The binding site on this CN hydrolase domain-containing protein, from a marine sediment metagenome, posed a problem of mixed chemistry. Along a helix and its neighbouring loops, leucine, valine and isoleucine lay among acids, arginines and exposed backbone. A binder had to cover the greasy side chains without leaving the polar groups cut off from water and unpaired.

Target sequence: MVDTAINDLKGRLAQIIQAGGDLIVIPMTSTDVDATFEDGYADEFLDTLLLDAQNVEAIGSTWARKVHLNAAITSAVDDINDLWRVILDADDTWTAVLAGNDVTEILICEDGASDAVRRCIGKWVFAVTTDGNDVTANYDQTLGIWTAA

Starting design, a 92-residue minibinder: SKIELLREVYELLIEVIEGSDGENGQPVTKTLSEIFEGFLEKLEKSNDPDLMKKAKKKFAKYIKQLAKSDQFDFDEEQQKKLKKLIKKLKKS

Structure prediction before any mutation:
Amino acid sequence: MVDTAINDLKGRLAQIIQAGGDLIVIPMTSTDVDATFEDGYADEFLDTLLLDAQNVEAIGSTWARKVHLNAAITSAVDDINDLWRVILDADDTWTAVLAGNDVTEILICEDGASDAVRRCIGKWVFAVTTDGNDVTANYDQTLGIWTAA
Amino acid sequence: SKIELLREVYELLIEVIEGSDGENGQPVTKTLSEIFEGFLEKLEKSNDPDLMKKAKKKFAKYIKQLAKSDQFDFDEEQQKKLKKLIKKLKKS
């Protein structure tokens, strides 16, 4: 589940997926990404977000951005709870992430041709102290990463 | 120009990563390319000194992260070149 989402974007993720959009998952080092989203930067693109001193992407060891193509994303209506759910069908694994490359959060954006068009949607806590082992982000296959009413 | 100096730093970092860790360096080079090309593109479209200041700080931050990694080694020539470029950036 996304830990913090901008209120004006609650339905946008499901609409992006239904329109055929892809998502990109981005590991972040220790930064103040919460302040960025809490201050209402809902329309901030990734290139601008990353220029903010508080937002630092993890680039060491095997850290990498993970693309989830539209065909691997489920957008489902939950009629019982009256919401949309967005589910990433596959987990993300970073192999053998060396010590000293800690991350604190994962950011999700609409993917595109460049950071100038990758719109930032939300983030969640993903606190990892690296030690040379594999790191996996496990996505709930029932609850999804996002819900909208 | 300041943008040219930043591009030279970026290109040196890519050279180090590709030379040090071929298979495992490819994700790092792809990510670094996305970040820094994005910064450079935005700077080329704008003469905003605040964007240049932010970009310099971000380059310095990522250089520190790469230098702390045991995965990537700067050889003596690369270290000298990087120090020279950083001095030029500080003077600009």

The binder met the site mainly through its second and third helices. All structures and binding outcomes here were predicted, not measured. Each trial edited the best binder so far, called the reference.

## Trial 1: positions 34 and 42

Glu34→Asp and Lys42→Tyr changed helix 2. Glu34 had touched target Arg65 and paired with Arg118, close to the like charge of Asp115. Lys42 had paired with target Asp47, hydrogen-bonded to Thr48 and touched Leu51. After these edits, the binder was predicted to hold the target far more loosely than the reference did. No reliable pose emerged, so neither edit could be singled out.

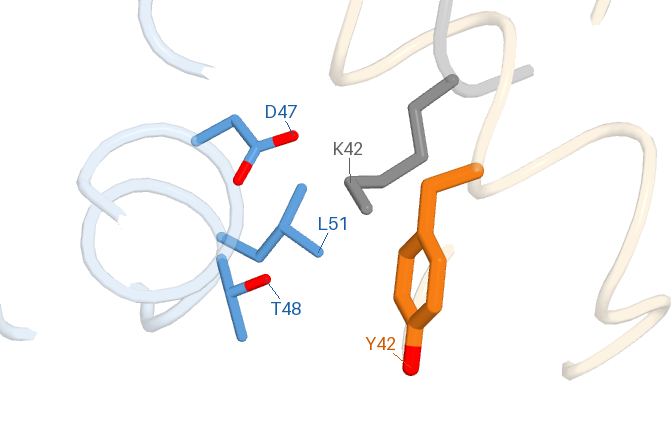
Lys42→Tyr near target Asp47, Thr48 and Leu51, with the old side chain gray, the new one orange and target residues blue. The close-ups each come from a single predicted structure, whose polar contacts are dashed; the discussion ignores those that don't recur across predictions.

## Trial 2: positions 34 and 62

Glu34→Thr replaced the acid beside the target's arginines. Tyr62→Ile, in helix 3, replaced a ring that lay against target Val56, Glu57 and Ile59 and hydrogen-bonded to the Glu57 backbone. Predicted binding worsened sharply, and the binder could not be placed with confidence. Losing either polar interaction may have contributed.

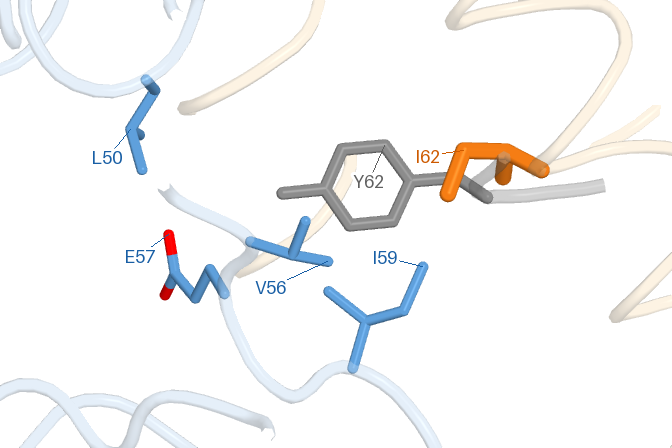
Tyr62→Ile, laid onto the earlier pose, near target Val56, Glu57 and Ile59.

## Trial 3: position 39

Phe39→Met was examined alone, where helix 2 rested on target Leu50 and Leu51. Modelled binding was greatly diminished, with no dependable pose. Flexible methionine probably covered the leucines less well than a broad, rigid ring.

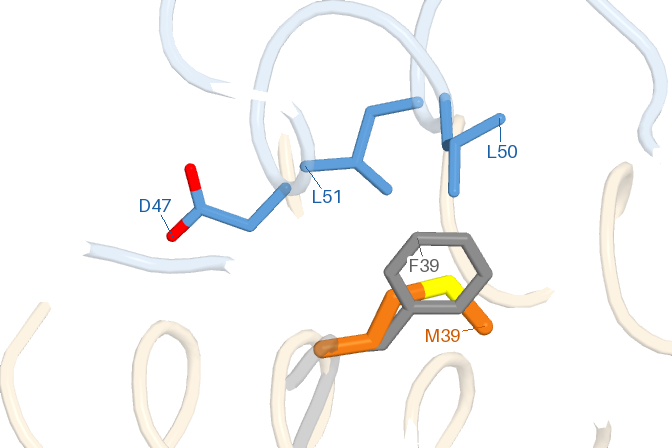
Phe39→Met, laid onto the earlier pose, near target Asp47, Leu50 and Leu51.

## Trial 4: positions 28, 39 and 71

Val28→Ile, Phe39→Leu and Gln71→Met came together. Val28, in helix 2, had grazed target Ile59 through Ser61, while Phe39 covered the leucines. Gln71, in a loop, had hydrogen-bonded to the target's Ser61 backbone and touched Leu98. The predicted hold was much looser than the reference's, and placement was uncertain. Removing the ring was again a plausible cause, though not isolated.

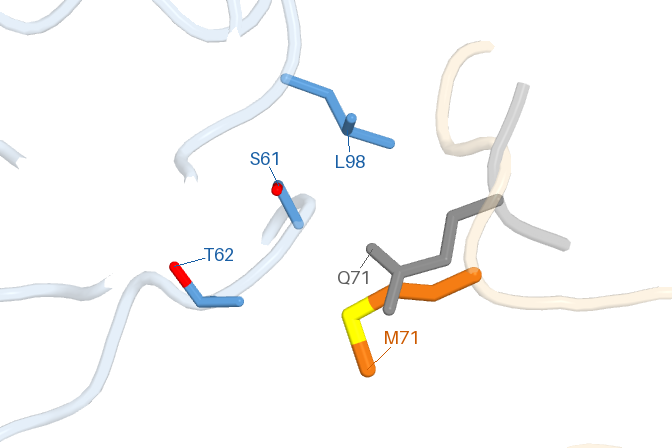
Gln71→Met near target Ser61, Thr62 and Leu98.

## Trial 5: position 38

Gly38→Ser added a side chain at a helix 2 position with no lasting target contact. Computed binding worsened, and no trustworthy pose was found. The contacts did not explain why.

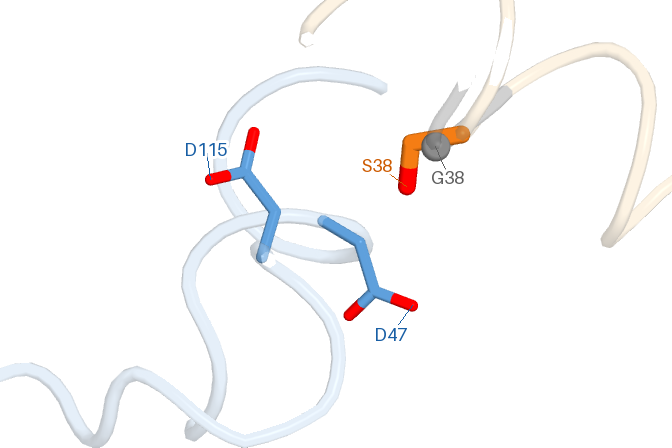
Gly38→Ser near target Asp47 and Asp115.

## Trial 6: position 34

Glu34→Asp was examined by itself, shortening the acid beside target Arg65, Asp115 and Arg118. Predicted binding was enhanced, and this design became the reference. Asp34 formed a salt bridge with target Arg65 instead of Arg118 and no longer sat close to Asp115, while binder Thr31 lost contact with target Glu57. The shorter acid probably kept a positive partner with less repulsion. This also pointed to Lys42→Tyr as the liability in trial 1.

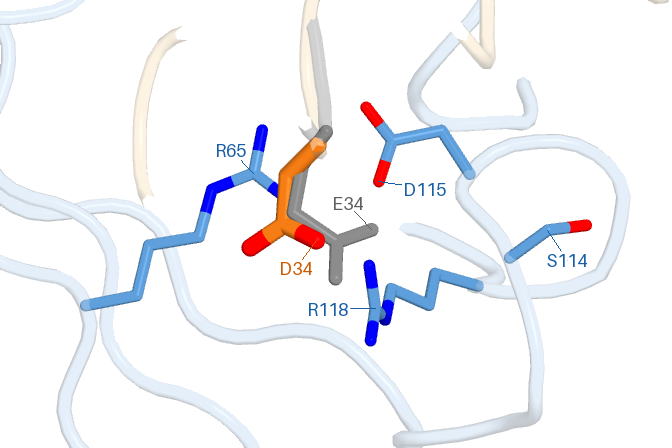
Glu34→Asp near target Arg65, Asp115 and Arg118.

## Trial 7: positions 28, 32 and 65

Val28→Thr and Leu32→Ile in helix 2 joined Gln65→Ile in helix 3. Each old residue had only brushed target Ile59. After the edits, the binder was predicted to hold on more tightly, and all were carried forward. Thr28 hydrogen-bonded to the target's Ile59 backbone, while binder Ile32 and Ile65 packed against that same residue. Elsewhere, binder Pro27 met target Thr62, binder Thr31 regained target Glu57, and binder Lys42 stopped packing against target Asp47. Enclosing Ile59 more fully was the likely benefit, though no single edit could be credited.

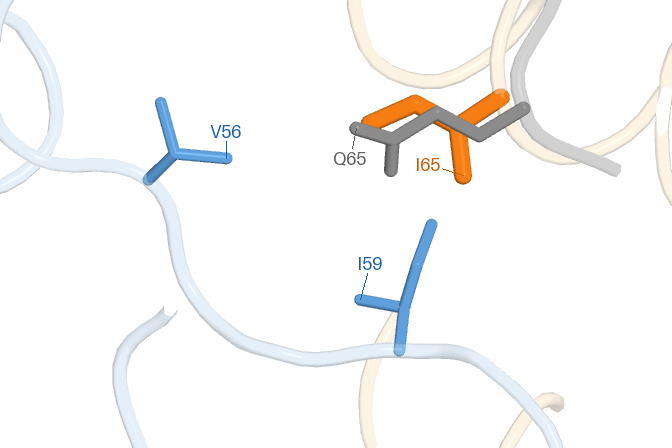
Gln65→Ile near target Val56 and Ile59.

## Trial 8: positions 38, 61 and 71

Gly38→Asp, Lys61→Thr and Gln71→Phe were combined. Gly38 had skimmed target Asp47, Lys61 in helix 3 had leaned on target Val56, and Gln71 had bonded to the target's Ser61 backbone. Modelled binding worsened greatly, leaving no credible pose. An acid beside Asp47, a shorter reach toward Val56 or the lost hydrogen bond could each have mattered.

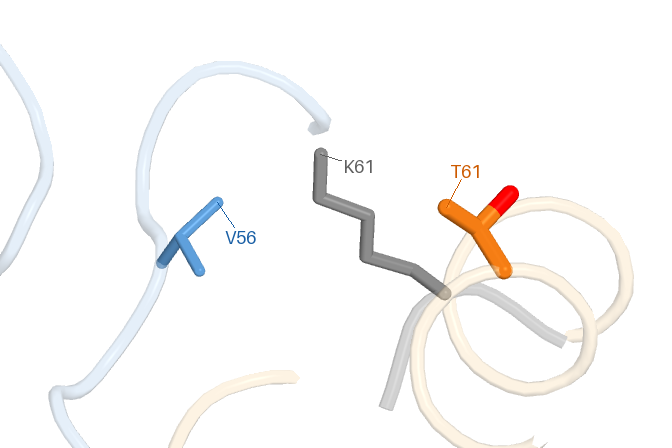
Lys61→Thr, laid onto the earlier pose, near target Val56.

## Trial 9: positions 34, 62 and 65

This trial examined Asp34→Ser, Tyr62→Ser and Ile65→Val. Asp34 had paired with target Arg65, while the other residues covered the target loop around Ile59. Predicted binding was severely diminished, and the complex was left ill-defined. Removing a charge while shrinking the loop's cover probably gave up too much.

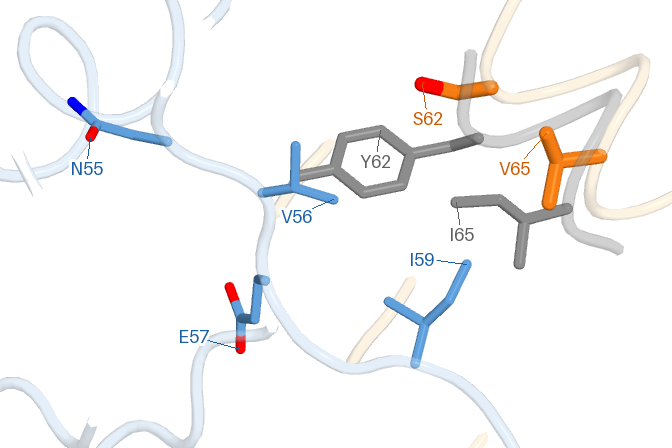
Tyr62→Ser and Ile65→Val, laid onto the earlier pose, near target Val56, Glu57 and Ile59.

## Trial 10: positions 51, 58 and 65

Leu51→Ile, Lys58→Leu and Ile65→Gln changed helix 3. Binder Leu51 had grazed the target's own Leu51, and Ile65 had rested on target Ile59. Lys58 had hydrogen-bonded to the target backbone at Leu50, Asp52 and Asn55. The edited binder was expected to hold on more loosely than the reference.

The pose shifted. Ile51 made no stable contact, Leu58 touched only target Ala53, and Gln65 bonded to the target backbone at Glu57, Ile59 and Gly60. These new bonds apparently did not offset the losses, which included lysine's backbone bonds and the packing of binder Asp34 against target Arg65.

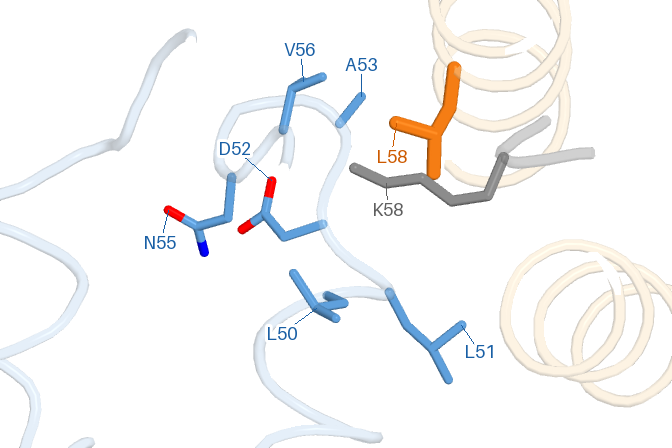
Lys58→Leu near target Leu50, Asp52, Ala53 and Asn55.

## Trial 11: position 66

Leu66→Met altered a helix 3 residue seated against target Ile59. Computed binding worsened steeply, with no reliable placement. Since both side chains are hydrophobic, leucine's branched shape probably mattered.

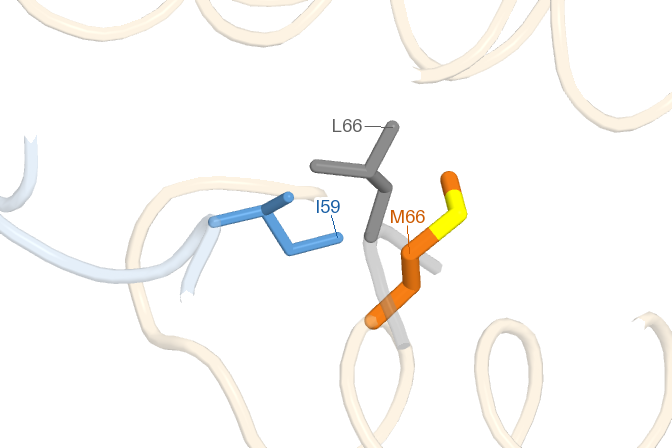
Leu66→Met near target Ile59.

## Trial 12: positions 34, 62 and 66

Asp34→Ser, Tyr62→Arg and Leu66→Glu were examined together, replacing the partner of target Arg65 and residues covering target Ile59. Predicted binding was greatly diminished, and no convincing pose emerged. Charges beside a greasy patch were a likely cost, as was the missing salt bridge.

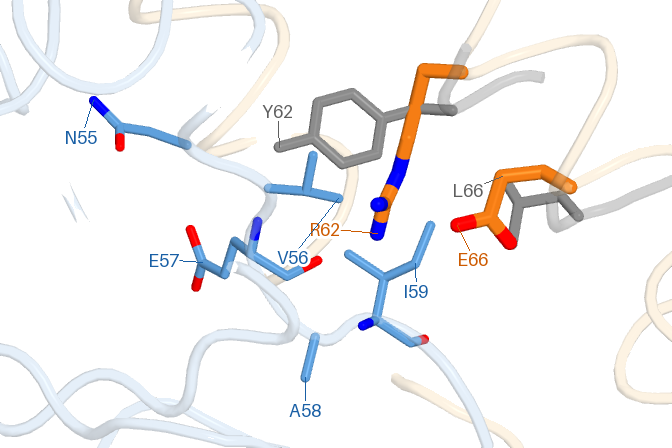
Tyr62→Arg and Leu66→Glu, laid onto the earlier pose, near target Val56, Glu57 and Ile59.

## Trial 13: positions 27 and 31

Pro27→Ile and Thr31→Val changed helix 2. Pro27 had touched target Thr62 and Ala64, and Thr31 had touched target Glu57. After these edits, the modelled hold was tighter, and the design became the reference. Ile27 kept the contact with target Thr62, while Val31 reached target Glu57, Ile59 and Ala64. Trading threonine's hydroxyl for a methyl plausibly suited this largely nonpolar spot, although the edits were not separated. Binder Lys42 lost its salt bridge to target Asp47, suggesting that this pairing was dispensable.

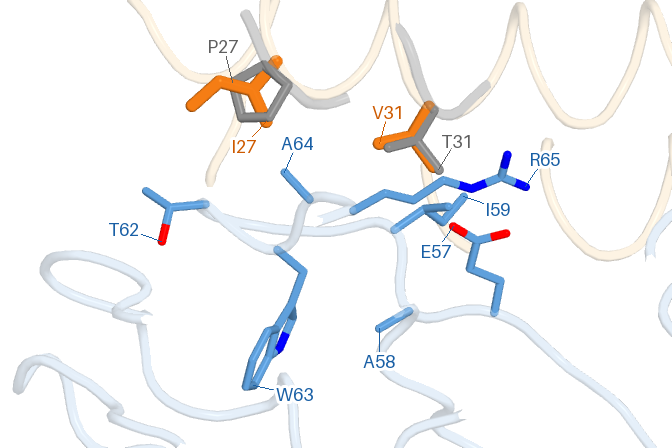
Thr31→Val and Pro27→Ile near target Glu57, Ile59, Thr62 and Ala64.

## Trial 14: position 62

Tyr62→Lys replaced the residue that covered target Val56 and Ile59 and bonded to the Glu57 backbone. Predicted binding worsened by a wide margin. The binder took a different pose, with Lys62 paired to target Asp52. That salt bridge seemed a poor substitute for tyrosine's fit against the loop.

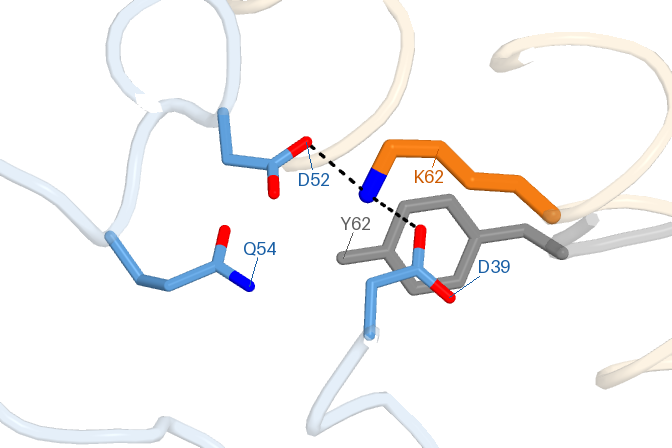
Tyr62→Lys near target Asp39, Asp52 and Gln54, with the old binder laid onto the new pose.

## Trial 15: positions 39 and 62

Phe39→Met was examined with Tyr62→Lys, changing the rings on the target's leucine pair and Ile59 loop. Computed binding was much diminished. In a different pose, Met39 touched target Leu51 and Asp52, while Lys62 met target Phe37 and paired with Asp52. The lysine edit, already costly alone, could have accounted for this.

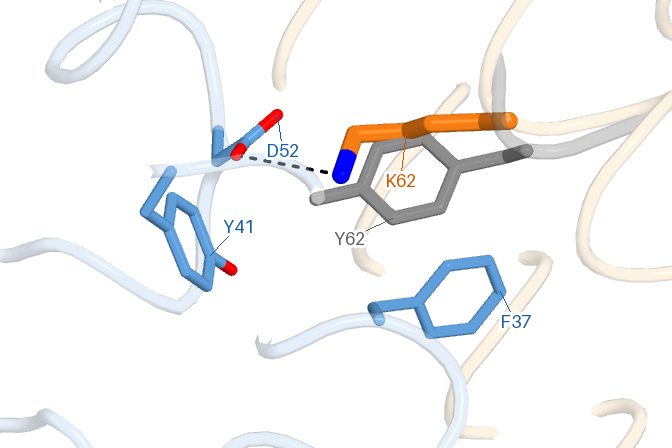
Tyr62→Lys near target Phe37, Tyr41 and Asp52, with the old binder laid onto the new pose.

## Trial 16: positions 11 and 62

Glu11→Asp, at a helix 1 position without persistent target contact, accompanied Tyr62→Lys at the target's Ile59 loop. The binder was predicted to hold on far more loosely than the reference. Asp11 stayed unengaged, and Lys62 again found target Asp52 in a changed pose. Losing tyrosine remained the likeliest cause.

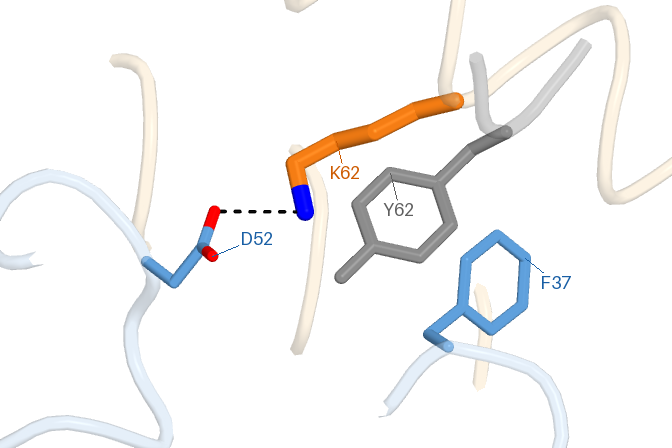
Tyr62→Lys near target Phe37 and Asp52, with the old binder laid onto the new pose.

## Trial 17: positions 27, 28 and 39

Ile27→Glu, Thr28→Ser and Phe39→Ala changed helix 2. Ile27 had rested on target Thr62, Thr28 by now only grazed target Ser61, and Phe39 covered the leucine pair. Modelled binding worsened greatly. Ser28 touched target Ile59 and bonded to the Gly60 backbone, but Glu27 and Ala39 scarcely reached the target. Binder Val31 and Ile32 also lost their packing against target Ala64 and Ile59, respectively. Thinner hydrophobic cover probably outweighed the gains, and the reference stood.

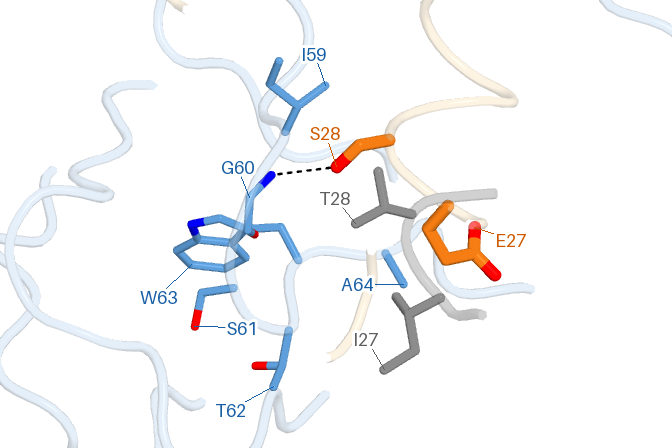
Ile27→Glu and Thr28→Ser near the target loop from Ile59 to Ala64.

## What the predictions favored

The best design came from trial 13: SKIELLREVYELLIEVIEGSDGENGQITTKVISDIFEGFLEKLEKSNDPDLMKKAKKKFAKYIKILAKSDQFDFDEEQQKKLKKLIKKLKKS

It carried Pro27→Ile, Val28→Thr, Thr31→Val, Leu32→Ile, Glu34→Asp and Gln65→Ile. Its interface was modelled with confidence, and its predicted binding was far better than the starting design's.

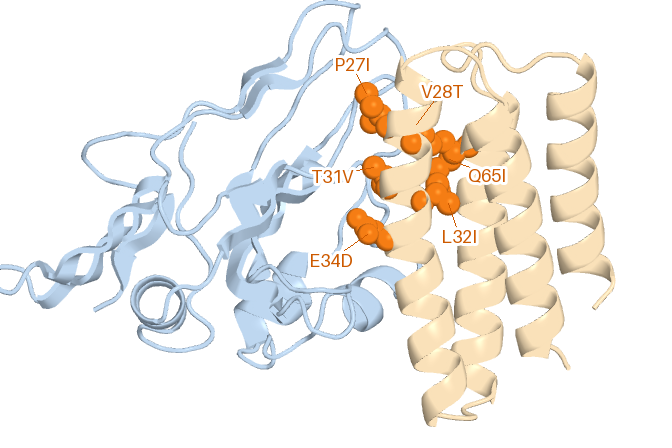
The whole final complex, with the target pale blue, the binder pale orange and side chains that differ from the start as orange spheres.

The predictions favored surrounding target Ile59 with branched hydrophobic side chains, supplied by binder Val31, Ile32, Ile65 and Leu66, with Ile27 nearby on target Thr62. They also favored aromatic anchors: binder Phe39 on target Leu50 and Leu51, and binder Tyr62 both covering the loop and bonding to its backbone. The preferred polar residues were a short acid at binder position 34, facing target Arg65, and, on less direct evidence, binder Lys58 for the exposed backbone and Lys42 for target Thr48.

The predictions argued against methionine at binder positions 39 and 66, lysine at 62 and serine in place of Gly38, each costly on its own. Every variant lacking either aromatic anchor was predicted to bind far worse, even when it gained a salt bridge or hydrogen bond.